# Mutating a minibinder against a Geodermatophilus acyl-CoA thioester hydrolase

The target was an acyl-CoA thioester hydrolase from Geodermatophilus.

Target sequence: MLGLLEDARLAMAAPGAGIILARLEIDYLRQVHYRVSEHLTVSSTITRLGRSSIGMRQDLTQDGELALRADMVLVAFDYAADATSPLTEQQRAHWSQWLVG

Starting binder sequence: QPPGEFVEEVPLPSPFPEDPLLQIIRPLFRQTARFLGGGFDAEEFRKHMRRIFRNILKEFRKNYPDDFKSLKVYIPDPSDPDDPEIKISLEPPN

The predicted pose of the binder on its target:
């Protein structure tokens, strides 16, 4: 099951706040192979914090080699207003922890 | 001190997946939800992601490569209250 459960690290976000995927680009750079007792490493960084948008990169690594890279744009969205919304100060402060560059 | 990077180790996908695309993309989307934390309508986010997955699967089955070189998903106007057109393209290996 694809579980999108709450994470306690940001439990105090504003009511009605949402996130929508606006863009996803995935490059599959190396074949991922099944191996007994192995785990994959997935790392995530924030590449940009715009007014309403979040740029994000995820790298999937096997055997120390980059296998897959996903670049995303997520947009803050107010479900009650059915419209994009600016990032709150709390959201910006939280996600700035992972901002690269 | 390392840059702001969120790292997670995930189990290796099964060698016999029902859908190889889901075996690769599902861990990425799960980590995205965990990395972003709470503070959004989880039910609506799950609905959007499920719809996106369904469209990705439809495009994958149409071309049916075991792997892919690149995948692009584009939602032209995420603020459009009417079902925004989702554009998906796959580039096969080689």
């Amino acid at each position: 099951m694809l579980g999108l459960l709450e994470d306690a690290r940001l439990a105090m976000a504003a009511p009605g706040a949402g996130i929508i995927l606006a863009r996803l680009e995935i490059d599959y750079l190396r074949q991922v192979h099944y191996r007994v007792s192995e785990h994959l490493t997935v790392s995530s960084t924030i590449t940009r914090l715009g007014r309403s948008s979040i740029g994000m990169r995820q790298d999937l690594t096997q055997d120390g080699e980059l296998a897959l890279r996903a670049d995303m744009v997520l947009v803050a969205f107010d479900y009650a207003a059915d419209a994009t919304s600016p990032l709150t100060e709390q959201q910006r402060a939280h996600w700035s922890q992972w901002l690269v560059g | 001190q390392p840059p702001g990077e969120f790292v997670e180790e995930v189990p290796l996908p099964s060698p016999f997946p029902e859908d190889p695309l889901l075996q690769i993309i599902r861990p990425l989307f799960r980590q995205t939800a965990r990395f972003l934390g709470g503070g959004f309508d989880a039910e609506e986010f799950r609905k959007h992601m499920r719809r996106i997955f369904r469209n990705i699967l439809k495009e994958f089955r149409k071309n049916y490569p075991d792997d892919f070189k690149s995948l692009k998903v584009y939602i032209p106007d995420p603020s459009d209250p009417d079902d925004p057109e989702i554009k998906i393209s796959l580039e096969p290996p080689n």

All structures and mutational effects described here were predicted by computation rather than measured.

## Mutant 1

With p.Phe45Arg + p.Lys72Leu, the binder ranked worse than the starting sequence, which remained the working design. Phe45, in the binder's second helix, had rested on target Ile19, and Lys72, in its second strand, on target Glu25. The mutant could not be placed reliably, but losing either a hydrophobic contact or a favorable charge pairing could have hurt.

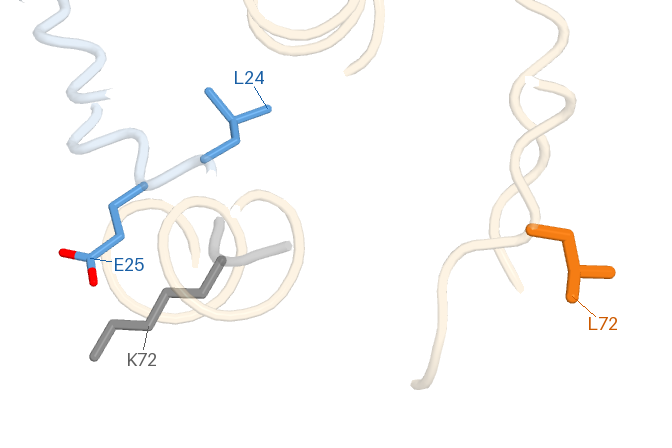
p.Lys72Leu near target Leu24 and Glu25, overlaid on the earlier pose, with the old side chain gray, the new one orange and target residues blue. Dashes in these pictures mark polar contacts in a single prediction; the text counts only contacts that most of the models share.

## Mutant 2

Predicted affinity fell with p.Glu8Ala + p.Leu71Asp, and both were dropped. Glu8, in the binder's first strand, had shared a backbone hydrogen bond with target Val42, something alanine can also do. Second-strand Leu71 had both bonded to and packed against target Ile26. A charge in that hydrophobic contact seemed the likelier problem, although no dependable pose emerged.

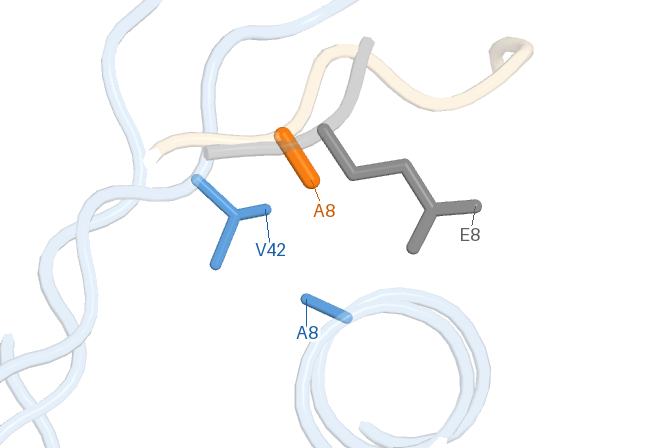
Binder p.Glu8Ala beside target Ala8 and Val42.

## Mutant 3

The single mutation p.Pro13Lys weakened the modelled interaction and was set aside. Binder Pro13, in a loop, had only grazed target Tyr34 and Leu40, and the mutant's placement was uncertain, so contacts did not explain the loss.

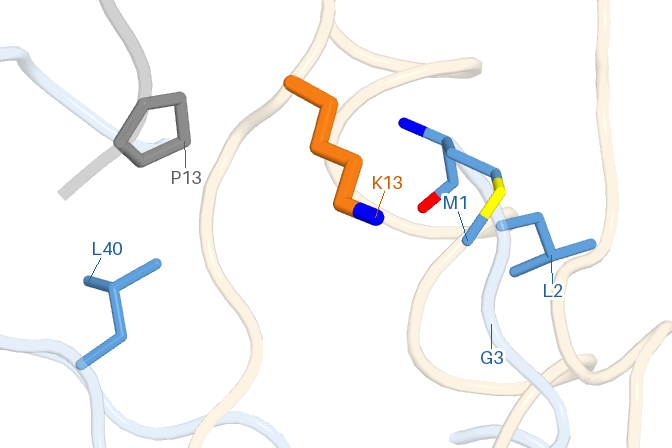
p.Pro13Lys overlaid on the earlier pose, with target Met1, Leu2, Gly3 and Leu40.

## Mutant 4

The combination p.Glu5Val + p.Leu36Ala + p.Gly38Glu + p.Ile75Asn ranked worse and was discarded. Binder Glu5 had hydrogen-bonded to target Ser43, while Gly38, also in a loop, made little contact. First-helix Leu36 had met target Ile19, Leu74 and Trp95, and second-strand Ile75 had met target Leu21 and Ala22. Reduced hydrophobic packing was plausible, but the pose was unreliable and no single mutation could be blamed.

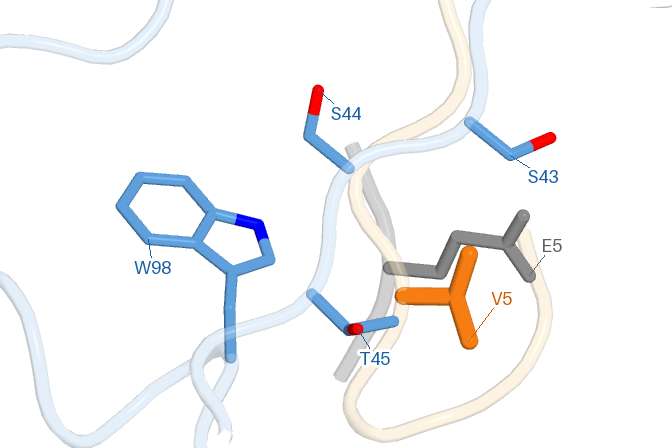
p.Glu5Val near target Ser43, Ser44, Thr45 and Trp98.

## Mutant 5

With p.Pro27Ala, predicted affinity rose sharply, and this mutant became the working design. Neither residue made steady contact with the target. Proline, however, lacks the amide hydrogen used in helical hydrogen bonding, so alanine may have regularized the binder's first helix. Its neighbors did shift: binder Leu28 exchanged target Leu68 for Val42, and binder Phe29 reached target Met72.

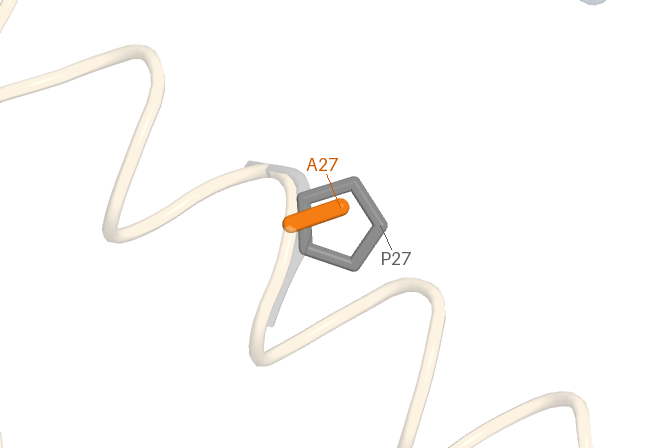
p.Pro27Ala, with no target residue close enough to draw.

## Mutant 6

The pair p.Ser70Leu + p.Tyr74Phe left the ranking about the same and was not retained. These second-strand binder positions still touched target Asp27 and Arg23, respectively. Such charged partners probably offered little reward for added hydrophobicity.

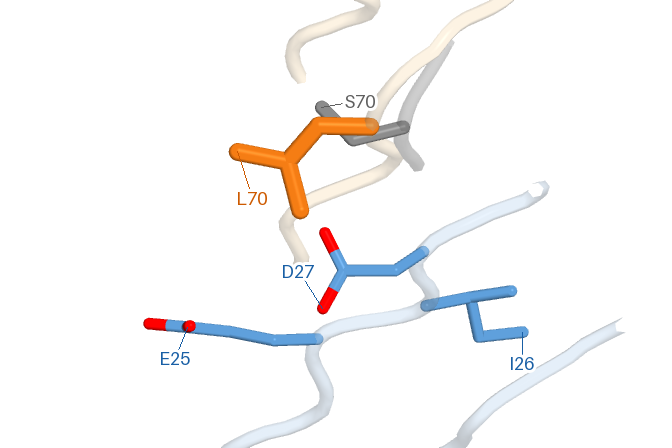
p.Ser70Leu beside target Glu25, Ile26 and Asp27.

## Mutant 7

Predicted affinity was essentially unchanged by p.Phe68Leu, so the working design stood. The phenylalanine in this binder loop had leaned on target Tyr28, whereas leucine only brushed it. That contact may have been dispensable, or offset by a new hydrogen bond between binder Glu9 and target Thr41.

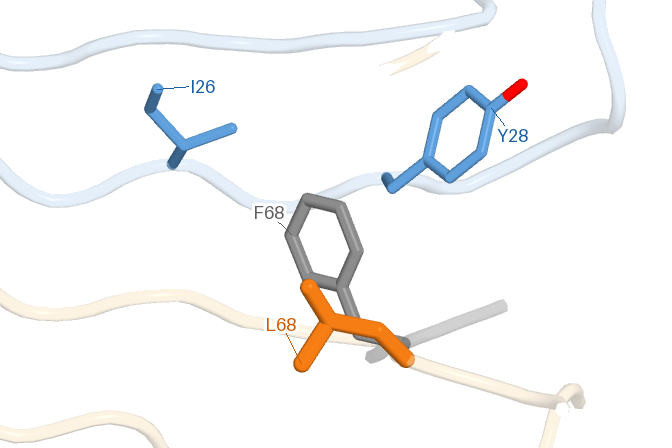
p.Phe68Leu near target Ile26 and Tyr28.

## Mutant 8

On its own, p.Ile75Asn ranked level with the working design and was not kept. Asparagine preserved the second strand's backbone bond to target Ala22 and replaced packing against target Leu21 with a hydrogen bond to its backbone. A polar side chain was apparently tolerable because it found a partner.

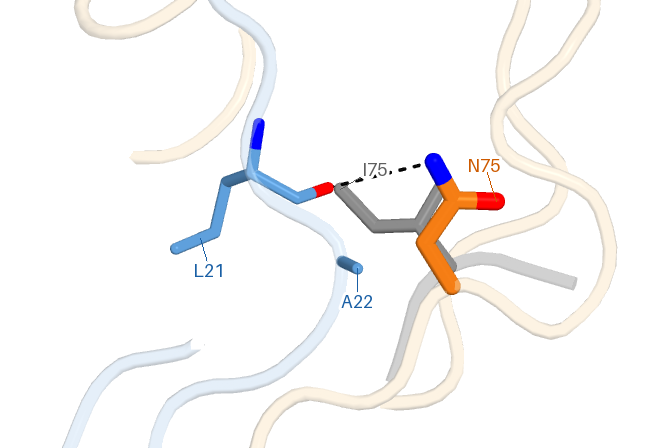
p.Ile75Asn beside target Leu21 and Ala22.

## Mutant 9

The modelled interaction became far weaker with p.Val7Ile + p.Glu8His + p.Glu9Val + p.Leu36Val, and all were rejected. Binder positions 7, 8 and 9 had run along target Ser43, Val42 and His39, while binder Leu36 lay against target Leu74 and Trp95. No trustworthy pose resulted. Disturbed strand pairing could have contributed, as could valine's shorter reach and poorer fit to a helix.

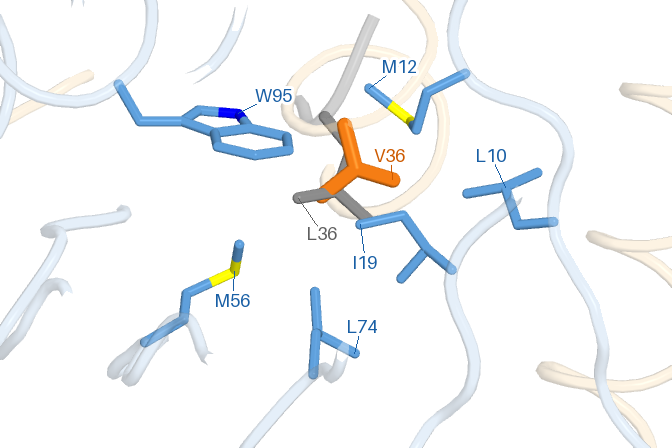
p.Leu36Val with target residues including Ile19, Met56, Leu74 and Trp95.

## Mutant 10

The pair p.Phe68Leu + p.Pro78Leu ranked better and became the working design. Binder Leu68 maintained contact with target Tyr28. In the loop after the second strand, Leu78 kept proline's contacts with target Ile20 and Ala22 and extended to Val75 and Thr84. Because p.Phe68Leu alone had been neutral, this broader packing probably supplied the gain.

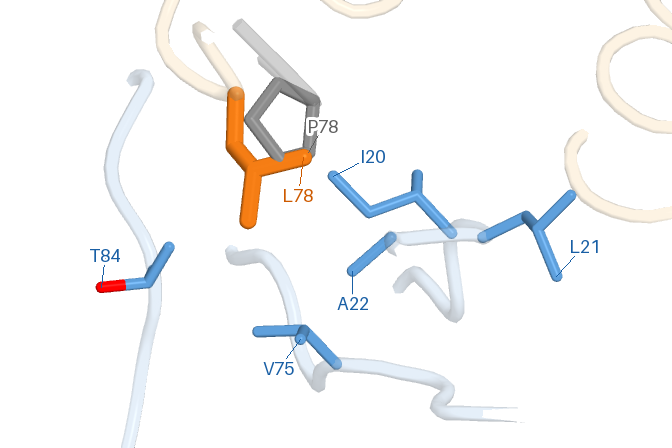
p.Pro78Leu among target Ile20, Leu21, Ala22, Val75 and Thr84.

## Mutant 11

With p.Pro11Lys + p.Leu36Ile, predicted affinity fell steeply, and neither was kept. First-strand Lys11 retained target His39 and added Ser37, but neighboring binder Leu12 lost its backbone bond to target Glu38. Binder Ile36 touched target Ile19 and Leu74 but gave up leucine's packing on Trp95 and backbone bonds to His94 and Trp95. Branching close to the backbone may have suited this helix position poorly, although the mutation was not tested alone.

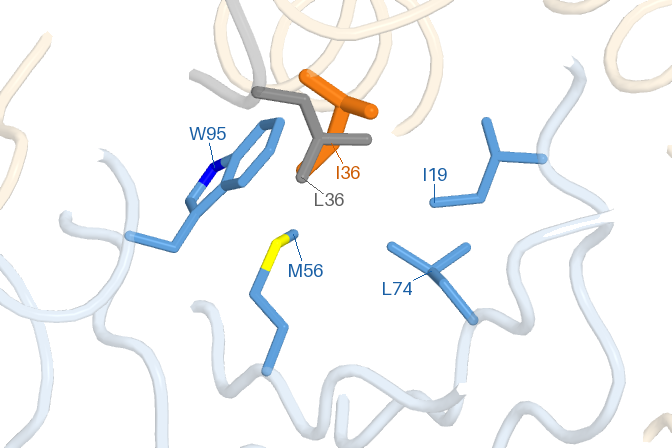
p.Leu36Ile near target Ile19, Met56, Leu74 and Trp95.

## Mutant 12

Introducing p.Pro20Gln + p.Ser79Asp weakened the modelled interaction, so the working design stayed. Unlike proline, first-helix Gln20 hydrogen-bonded to target Tyr28 and the Val32 backbone, while loop residue 79 lost its faint contact with target Phe77 and Asp82. Binder Leu28 and Thr32 also lost a bond to target Gln58 and packing on target Met72, respectively. These losses may have outweighed the new bonds.

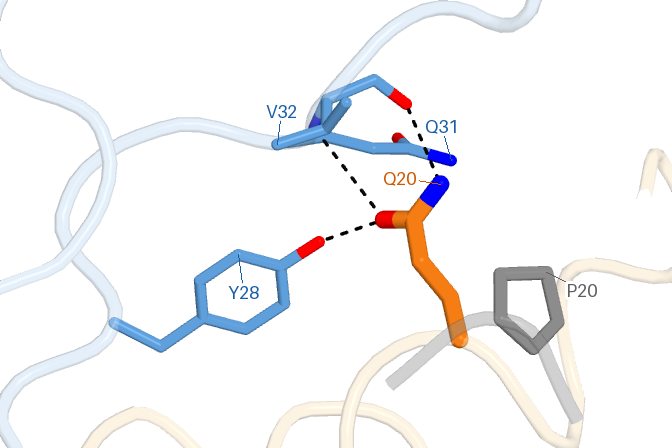
p.Pro20Gln near target Tyr28, Gln31 and Val32.

## Mutant 13

The p.Asp41Glu mutant ranked worse and was dropped. Binder Asp41, between the helices, had formed a backbone-to-backbone hydrogen bond with target Ala17. Glutamate instead bonded to the backbone of target Gly16 and touched Ala17 and Tyr79. With charge unchanged, the extra length presumably unsettled the loop's backbone pairing.

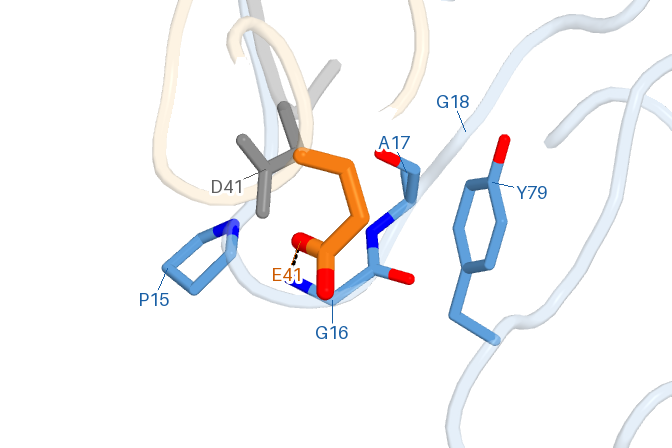
p.Asp41Glu beside target Pro15 through Gly18 and Tyr79.

## Mutant 14

After p.Pro81Gly, the modelled interaction was far weaker, and proline was retained. Its ring had nestled against target Ile20, Phe77 and Tyr79, whereas glycine merely skimmed target Asp82. Binder Leu78 also lost target Val75. Removing the ring probably cost this loop both hydrophobic surface and rigidity.

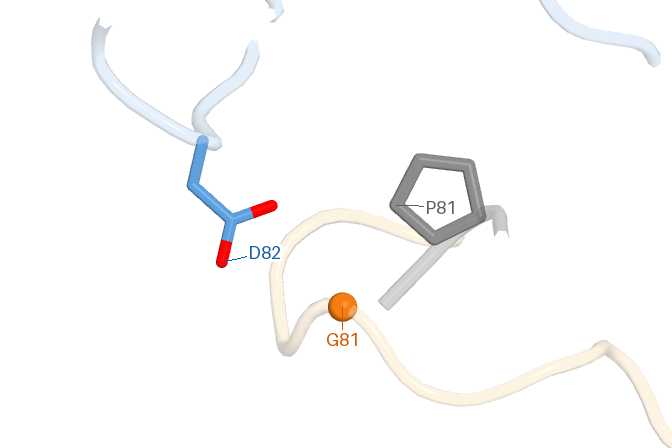
p.Pro81Gly near target Asp82, with the old binder overlaid on the new pose.

## Mutant 15

Together, p.Pro13Lys + p.Thr32Val + p.Phe35Met + p.Glu44Lys raised predicted affinity, and all entered the working design. In the first helix, Val32 lost threonine's hydrogen bond to target Gln58 but stayed against Met56 and Met72, fitting partners for a nonpolar residue. Binder Met35 kept target Ser44, Met56 and Trp98, and traded Thr45 and Ile46 for Trp95 and a backbone bond to His94. Its flexibility may have helped it fit beside the tryptophans.

Second-helix Lys44 still touched target Tyr79, and binder Lys13 scarcely reached target Tyr34. No mutation could be credited individually. Since p.Pro13Lys had been unfavorable alone, its cost was either masked here or dependent on the surrounding sequence.

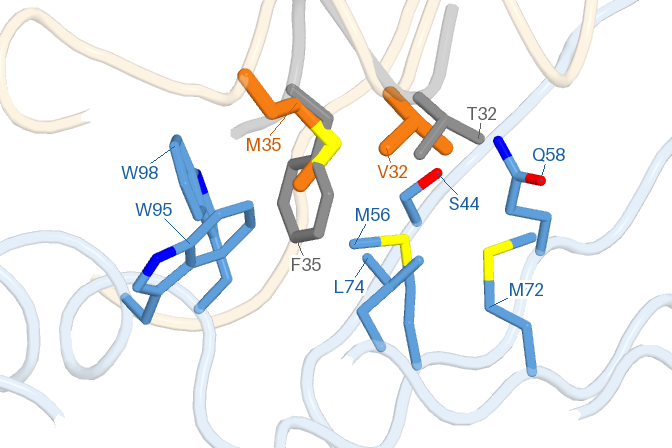
p.Phe35Met and p.Thr32Val among target residues including Met56, Gln58, Met72, Trp95 and Trp98.

## Mutant 16

With p.Pro11Lys + p.Pro65Lys, the ranking held steady, and neither was adopted. Binder Lys11 again added target Ser37 to the His39 contact, while loop position 65 had no lasting partner before or after. This tolerance pointed toward p.Leu36Ile as the main liability in mutant 11, although the backgrounds differed.

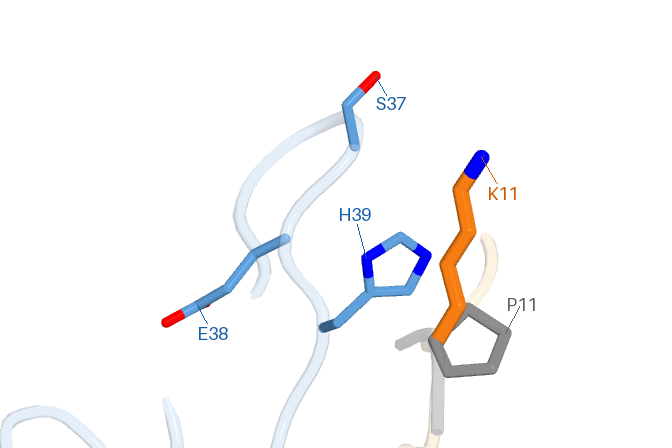
p.Pro11Lys beside target Ser37, Glu38 and His39.

## What the predictions favored

Mutant 15 was the best design, ranking far better than the start. It carried p.Pro13Lys + p.Pro27Ala + p.Thr32Val + p.Phe35Met + p.Glu44Lys + p.Phe68Leu + p.Pro78Leu.

Final binder sequence: QPPGEFVEEVPLKSPFPEDPLLQIIRALFRQVARMLGGGFDAEKFRKHMRRIFRNILKEFRKNYPDDLKSLKVYIPDLSDPDDPEIKISLEPPN

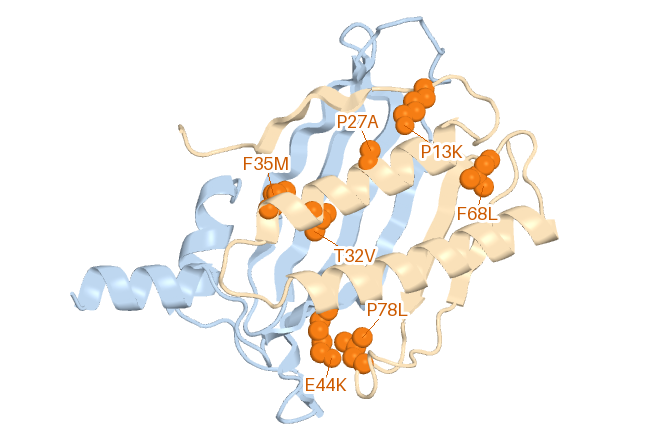
The final complex, with the target pale blue, the binder pale orange and side chains that differ from the start as orange spheres.

The predictions favored a binder that paired its backbone with two target strands. Binder Phe6, Glu8 and Val10 bonded to target Ser44, Val42 and Leu40, while binder Lys69, Leu71, Val73 and Ile75 bonded to target Tyr28, Ile26, Leu24 and Ala22. Position 75 tolerated asparagine, and extra hydrophobicity at 70 and 74 brought no gain.

Between these strands, the favored first helix had alanine rather than proline at 27. It presented nonpolar Leu28, Phe29, Val32, Met35 and Leu36 to a target surface including Leu24, Val42, Met56, Met72, Trp95 and Trp98. In the binder's loops, the predictions preferred the short Asp41 beside target Ala17, and Leu78 and Pro81 around target Ile20, Val75 and Phe77.

The clearest changes to avoid were glycine at binder position 81 and glutamate at 41. Every mutant that replaced Leu36, or put a charge at Phe45 or Leu71, also lost predicted affinity, although each carried other mutations too.